Methyltransferase-like protein 23 is the target, and the sequence used here may be just one domain of it. The site is a strand with flanking helices and loops, and the binder is an 86-residue minibinder. All structures and binding effects described here are predictions, and none should be taken as an experimental finding.

Target sequence: MYVWPCAVVLAQYLWFHRRSLPGKAILEIGAGTSLPGIIAAKCGAEVILSDSSELPHSLEICWQSCQMNNLPKVHVVGLTWGHVSQDLLALPPQDIILASDVFFEPEDFEDILTTVYFLMQKNPKVQLWSTYQIRK

Starting binder: RFRFEYTKEDSVFLFRITSKSITFFINGKTIEIYEEDGKVKVKVSDDDDDDVEVDIDEDDDDGNRRVKVKLRFPGDPDAVLEIIIN

The predicted pose of the binder on its target:
Amino acid sequence: MYVWPCAVVLAQYLWFHRRSLPGKAILEIGAGTSLPGIIAAKCGAEVILSDSSELPHSLEICWQSCQMNNLPKVHVVGLTWGHVSQDLLALPPQDIILASDVFFEPEDFEDILTTVYFLMQKNPKVQLWSTYQIRK
Amino acid sequence: RFRFEYTKEDSVFLFRITSKSITFFINGKTIEIYEEDGKVKVKVSDDDDDDVEVDIDEDDDDGNRRVKVKLRFPGDPDAVLEIIIN
Repeated sequence: MYVWPCAVVLAQYLWFHRRSLPGKAILEIGAGTSLPGIIAAKCGAEVILSDSSELPHSLEICWQSCQMNNLPKVHVVGLTWGHVSQDLLALPPQDIILASDVFFEPEDFEDILTTVYFLMQKNPKVQLWSTYQIRK
Repeated sequence: RFRFEYTKEDSVFLFRITSKSITFFINGKTIEIYEEDGKVKVKVSDDDDDDVEVDIDEDDDDGNRRVKVKLRFPGDPDAVLEIIIN
């Protein structure tokens, strides 16, 4: 990983709002290195980390990051953007969805927003907090 | 239902989506896009609009509503944010 400023910016935003995070249900999609989700969990949120179910290496990195940070209560699940899977259906309502560096291809935009829309059905007050980086 | 494009290379910004609004934190500004009385509105963090130029173009073609919001930052001419809402 060369640089992931999207994750750092999102983690900073979480830290700024840290007093509102205890007890919040937070799902990170496209977690990768899981920095935003790990910060949220350290601030007292109930965190689920997720990445594509087709990327087991990425899910393993998420799990390892939780172990290294002594966060054994954080769950890691496979969720493929735009797909309504049994794992997505089984999720409890979320308060915040975190998405850093997930808008890599134009088609990902539609898939991610579909997943966000589905989660809004479970909790109409859910918010997406996301960071975007222009790459040419 | 929406997409956006930002033109400044090597930029990172945060945005937030709720059921009622889309908020961008770009170029030191907070830009909130929301709907009021069926019309798209834009609120910029400073009351003084000379730092951000906003252009809203609404097109309603028999139920195919399309709104384009274009923001330009005169102090940073490479920075243009365009949002399209369907």

At the start, the binder's second strand runs alongside the target strand Q127–Y132, with binder F13, F15 and I17 making backbone hydrogen bonds to target Y132, S130 and L128. The binder's first strand reaches target F109 and L113, on a helix. Each round applies mutations to the incumbent, the best design so far, and compares the two. Mutations always refer to the binder.

How does F2→H/F13→Q fare, with one mutation in each of the first two strands?

Result: A large predicted loss. F2 lay against target F109 and L113, and F13 against target Y132, but the variant cannot be placed reliably. Polar replacements plausibly suit these greasy surfaces poorly, though either mutation could be responsible.

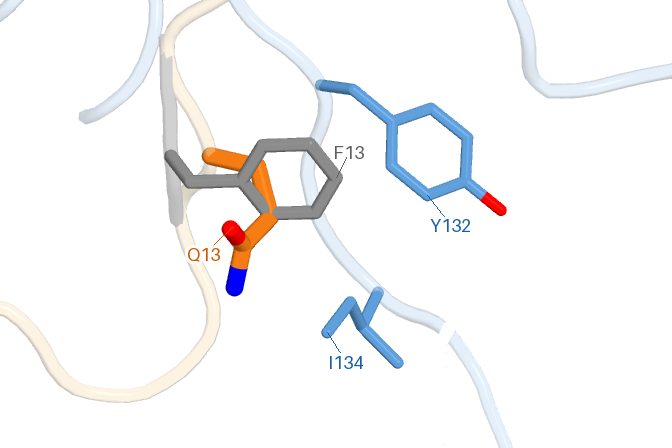
F13→Q beside target Y132 and I134, with the old side chain gray, the new one orange and target residues blue. In every panel, a dashed line is a polar contact in that particular model; the text goes by what most predictions agree on, which may be fewer bonds.

What happens with F4→Q/F13→M, in the same two strands?

Result: This pair is expected to hurt badly. F4 touched target F109 and Y132, and F13 shared the latter. Removing both rings may leave that aromatic patch poorly covered, but with no dependable binding arrangement the contacts cannot say.

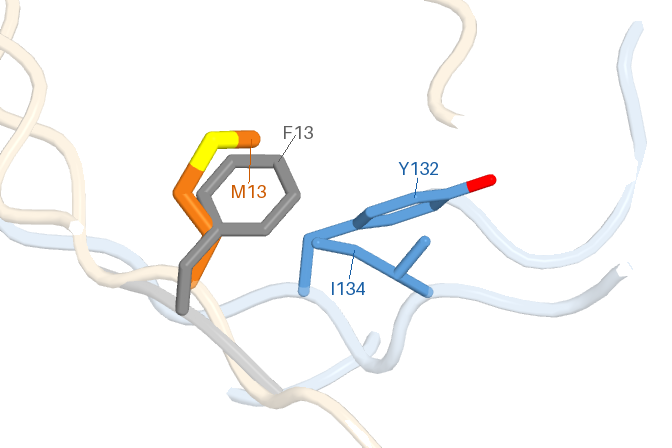
F13→M with target Y132 and I134.

What does F15→Q do, midway along the second strand?

Result: It comes out behind in the prediction. Glutamine keeps the backbone bond to target S130 and adds another hydrogen bond to it, but gives up the ring's contacts with target F103 and Y132. The added polar interaction apparently does not repay the lost aromatic packing.

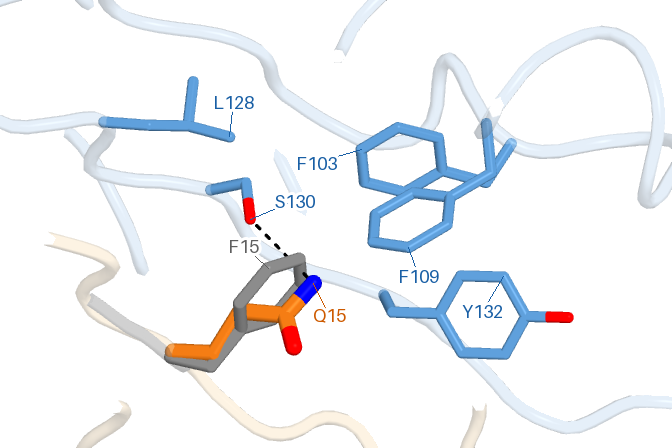
F15→Q among target F103, F109, L128, S130 and Y132.

How does F13→L compare, near the start of that strand?

Result: A predicted gain, and the variant becomes the incumbent. Leucine keeps the backbone bond to target Y132, although it loses side-chain contact there, as do binder F4 and F15. Meanwhile binder D10 gains a backbone bond to target I134, V12 reaches target T131, and F15 reaches target F109. A smaller hydrophobic side chain may let its neighbours settle better.

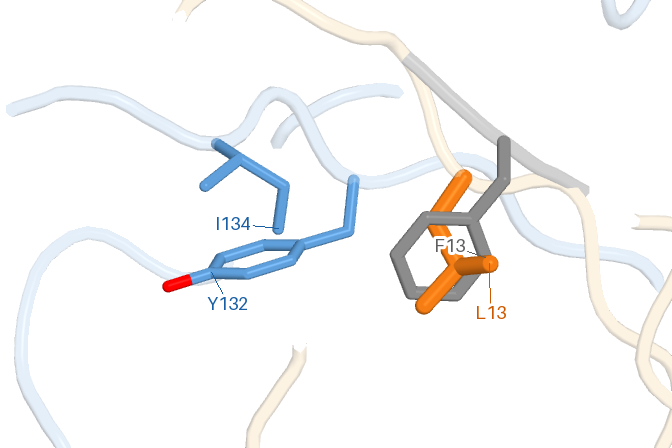
F13→L next to target Y132 and I134.

What about D10→V, in the loop joining the first two strands?

Result: The variant ranks far lower. D10 had a backbone bond to target I134, and now the binder has no convincing placement. Valine can make backbone bonds too, so loop shape is a likelier cause: aspartate readily adopts turn conformations that β-branched residues resist.

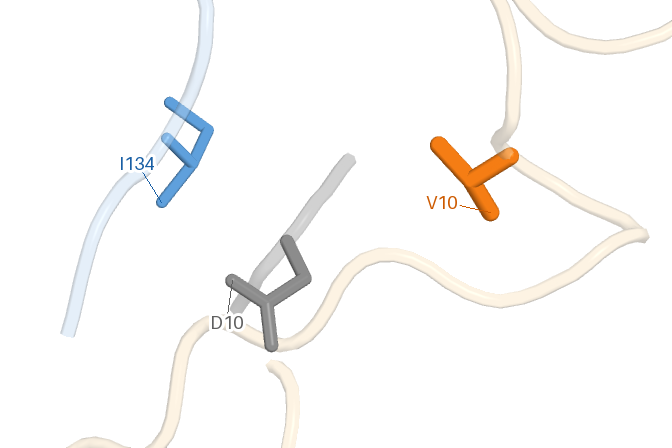
D10→V near target I134, with the variant laid onto the earlier design's pose.

Where does L14→F/I17→P, both in the second strand, leave the design?

Result: Far behind in the prediction, with no trustworthy arrangement. L14 nestled against target Y13 and T131, where a ring might crowd. I17 touched target L128 and paired with its backbone, and proline lacks the amide hydrogen used in strand pairing. Either change could be disruptive.

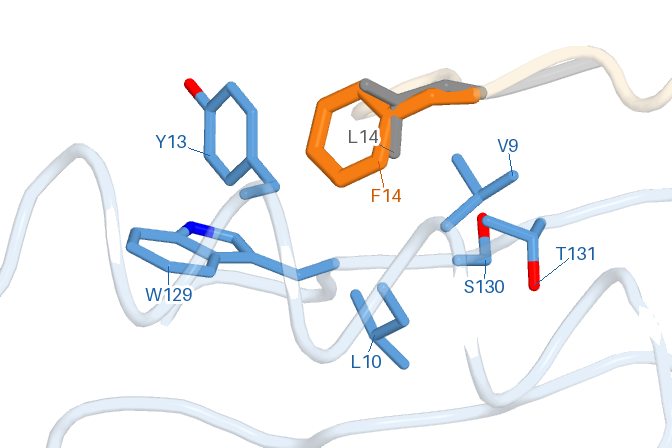
L14→F among target V9, L10, Y13, W129, S130 and T131.

What comes of R3→Y/V12→T, in the first strand and the loop after it?

Result: The prediction is about level, so the incumbent stays. R3 had no consistent partner, whereas tyrosine touches and hydrogen-bonds to target E110. Threonine keeps valine's contacts with target C6, V9 and T131, loses P5 and adds a hydrogen bond to Q133. Binder F15 and S19 also lose touch with target F109 and M120, respectively, so gains and losses may cancel.

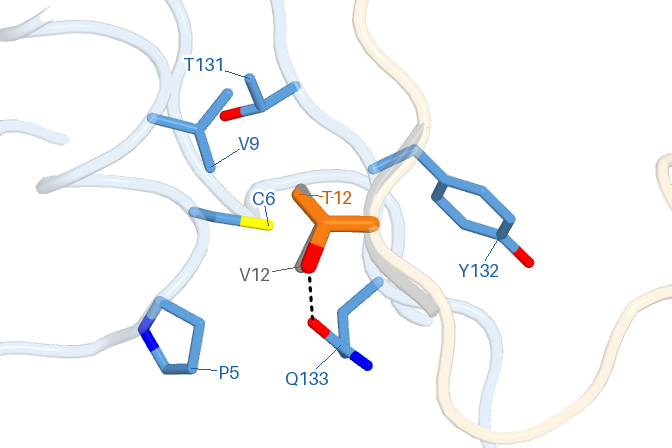
V12→T with target P5, C6, V9, T131, Y132 and Q133.

And R3→Y/S19→R, which includes the loop after the second strand?

Result: The pair is expected to help, and both mutations are carried forward. Y3 now rests against target F109. S19 touched target M120 and hydrogen-bonded to the backbone of P124, while arginine simply leans on P124. Binder F4 and L13 gain contact with target Y132, and F15 with target T131. In exchange, binder F2 leaves target F109, and binder Y6 and D10 release target I134. Better coverage of the aromatic patch may explain the gain, but neither mutation is tested alone.

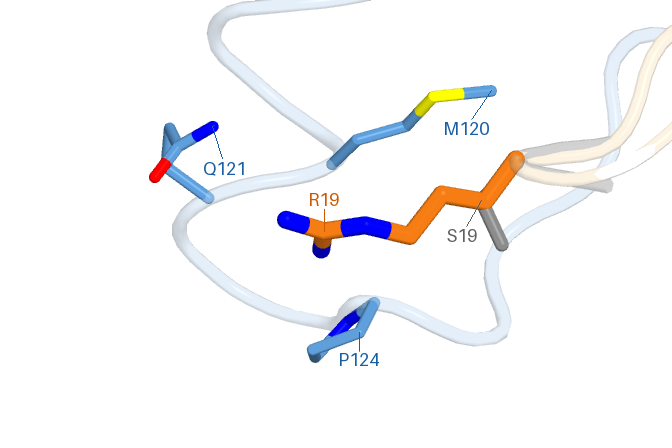
S19→R near target M120, Q121 and P124.

How does the second strand take F15→M?

Result: A predicted loss. Methionine preserves the contacts with target F103 and S130, including the backbone bond, but misses T131. Binder Y3 and R19 also slip off target F109 and P124, respectively. Hydrophobicity alone seems insufficient here, and a broad, rigid ring probably fits better than a flexible chain.

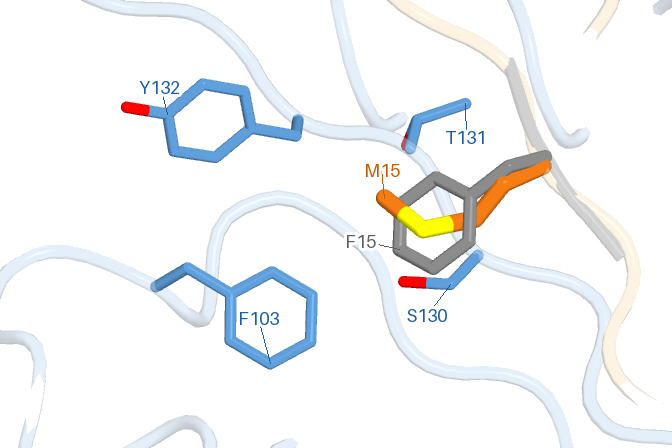
F15→M with target F103, S130, T131 and Y132.

What is the effect of F4→I/R16→Q, one in each of the first two strands?

Result: This variant ranks lower. Isoleucine still touches target F109 but no longer spans across to Y132. Glutamine keeps arginine's hydrogen bond to target Y13 and its contact with W129, and also rests against Y13. The shorter reach at position 4 is a reasonable suspect, although the lost charge at 16 could matter too.

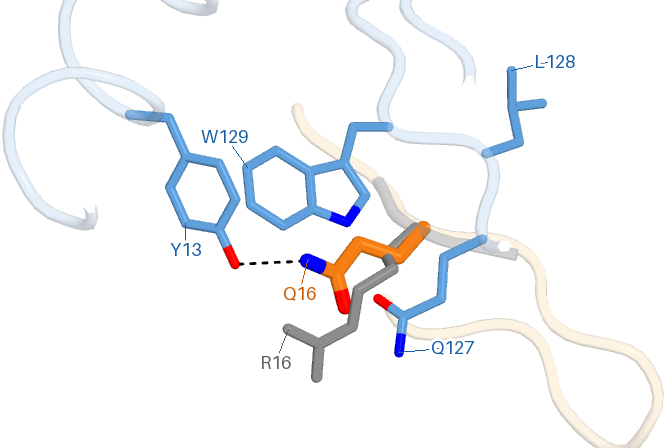
R16→Q among target Y13, Q127, L128 and W129.

How about R1→S/Y6→W, both in the first strand?

Result: It comes out ahead in the prediction and takes over as incumbent. R1 only grazed target E110 and Y117, and serine has no lasting contact. Y6 lay against target Y132, while the larger tryptophan covers both Y132 and I134. Binder R16 also picks up target Q127. The wider hydrophobic cover is an appealing explanation, though the credit belongs to the pair.

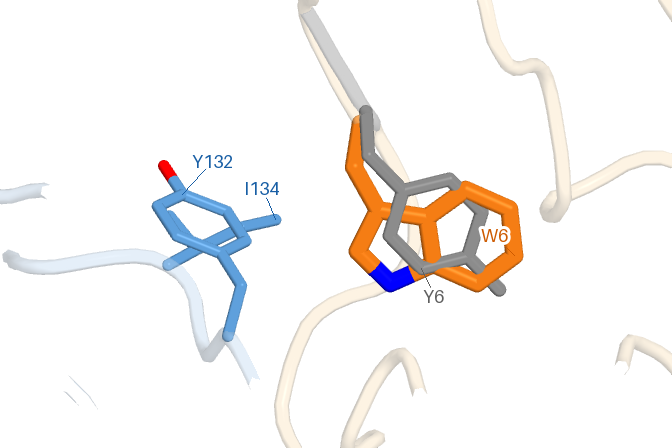
Y6→W beside target Y132 and I134.

What follows from Y3→T/F15→V, in the first and second strands?

Result: These mutations are expected to hurt. Y3 by now touches target P106 and F109, and threonine keeps only F109. Valine retains the backbone bond to target S130 but none of F15's packing with F103, S130 and T131. Binder F4 picks up target F103, apparently without making up for the two missing rings.

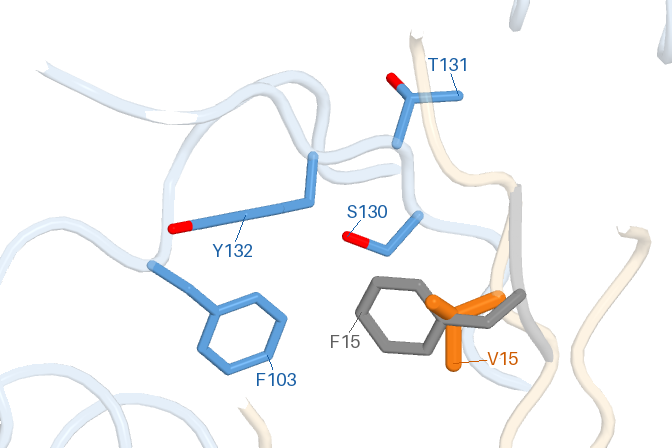
F15→V with target F103, S130, T131 and Y132.

What does D10→G/I17→L bring to the loop and the second strand?

Result: Essentially no predicted change, and neither mutation is kept. Glycine, like the incumbent's aspartate, merely brushes target Q133, and its tolerance fits the idea that this loop needs a residue comfortable in turns. Leucine preserves the packing and backbone bond with target L128 and adds M120, while binder F15 loses target T131.

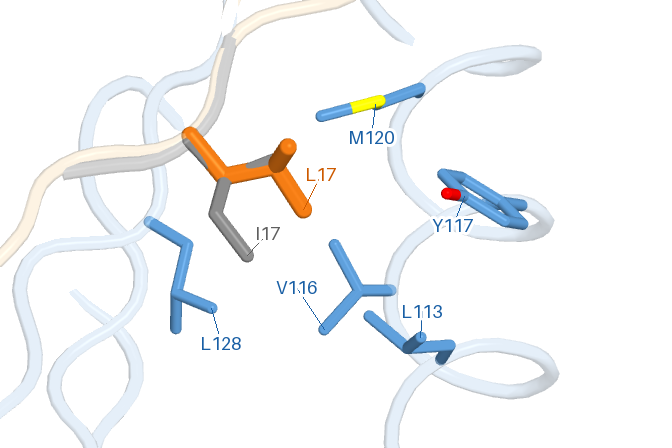
I17→L among target L113, V116, Y117, M120 and L128.

How does F4→H/D10→I turn out, in the first strand and the same loop?

Result: A large predicted loss, with the binder's position left uncertain. Histidine puts a more polar ring where F4 bridged target F109 and Y132. Isoleucine is β-branched like valine, and replaces an aspartate that only skimmed target Q133. That echoes D10→V, but the two effects cannot be separated.

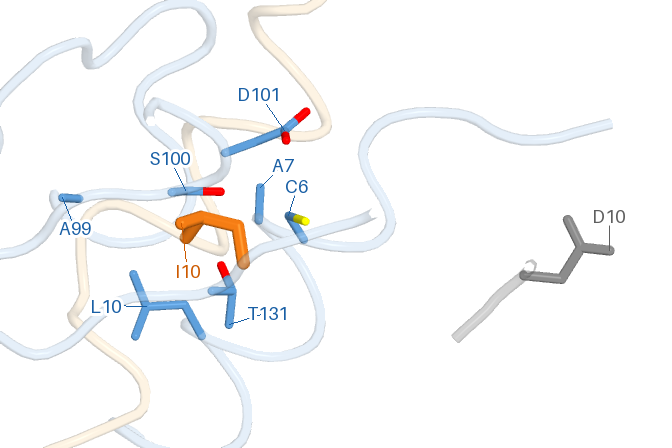
D10→I with target C6, A7, L10, A99, S100, D101 and T131, the variant laid onto the earlier design's pose.

What does I17→L do by itself?

Result: It ranks about even, and the incumbent keeps I17. Again leucine holds target L128 and adds M120 while binder F15 loses target T131. Either hydrophobic residue seems to serve, and the matching outcome suggests that D10→G made little difference.

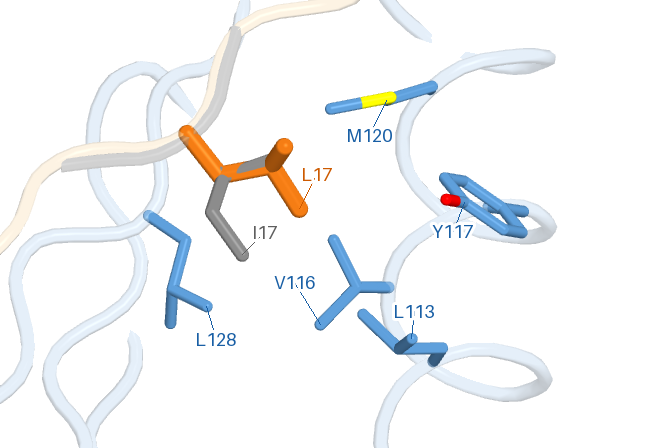
I17→L alone, with target L113, V116, Y117, M120 and L128.

What happens with E35→R, in the binder's fourth strand?

Result: The prediction hardly moves, and the mutation is set aside. Neither side chain engages the target consistently, which probably explains why reversing the charge matters so little.

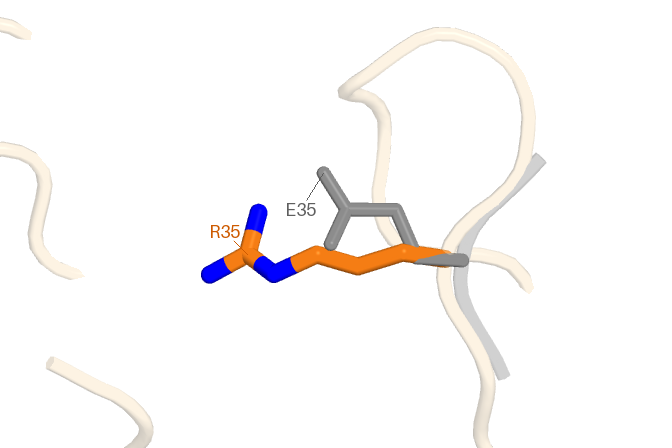
E35→R, with no target residue close enough to be drawn.

How does L13→Q/F25→I fare, in the second and third strands?

Result: It falls far behind in the prediction. Glutamine keeps the backbone bond to target Y132 but loses leucine's packing there. Isoleucine still touches target Y13, as F25 did. Binder F15 and R16 also lose target T131 and Q127, respectively. Both variants containing Q13 fare very poorly, hinting that polarity is unwelcome there, though each carries a second mutation.

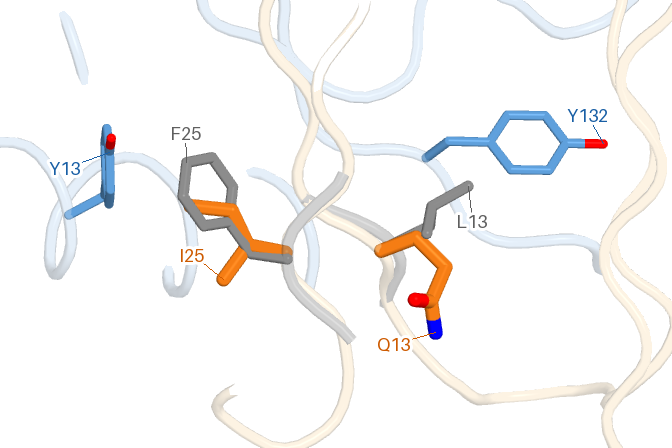
L13→Q/F25→I with target Y13 and Y132.

The best design overall carries R1→S/R3→Y/Y6→W/F13→L/S19→R. It ranks far higher than the start, and its interface is predicted with confidence.

Final binder: SFYFEWTKEDSVLLFRITRKSITFFINGKTIEIYEEDGKVKVKVSDDDDDDVEVDIDEDDDDGNRRVKVKLRFPGDPDAVLEIIIN

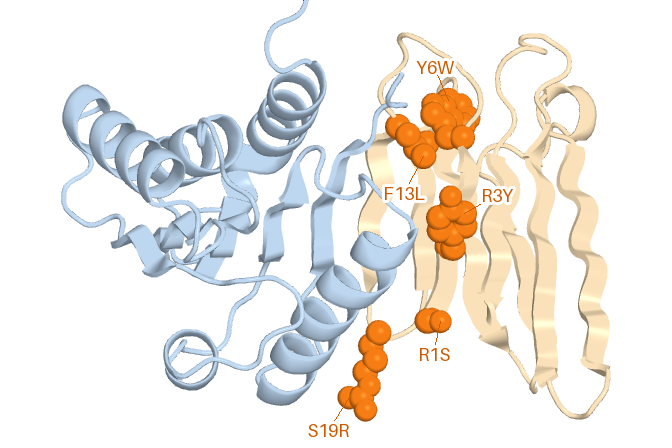
The whole final complex, with the target pale blue, the binder pale orange and side chains that differ from the start as orange spheres.

For this target, the predictions favor a binder strand whose backbone pairs with target Y132, S130 and L128 through positions 13, 15 and 17. The clearest side-chain preferences are phenylalanine at 15, against target F103, and leucine over phenylalanine at 13. Isoleucine and leucine both suit 17.

Beside that strand, the favored design spreads binder F2, Y3, F4 and W6 over target L113, P106, F109, Y132 and I134, although evidence for these rings comes from paired mutations. Binder V12 meets target P5, C6, V9 and T131, while binder L14, R16 and F25 gather around target Y13, with R16 supplying a hydrogen bond.

The predictions argue against replacing F15 with smaller, flexible or polar residues, and against β-branched residues at loop position 10, where aspartate or glycine is tolerated. More tentatively, they disfavor polar residues at 2, 4 and 13, and proline or extra bulk in the paired strand. Added hydrogen bonds do not reliably help here, and the favored designs keep the strand pairing while covering the hydrophobic surface around it.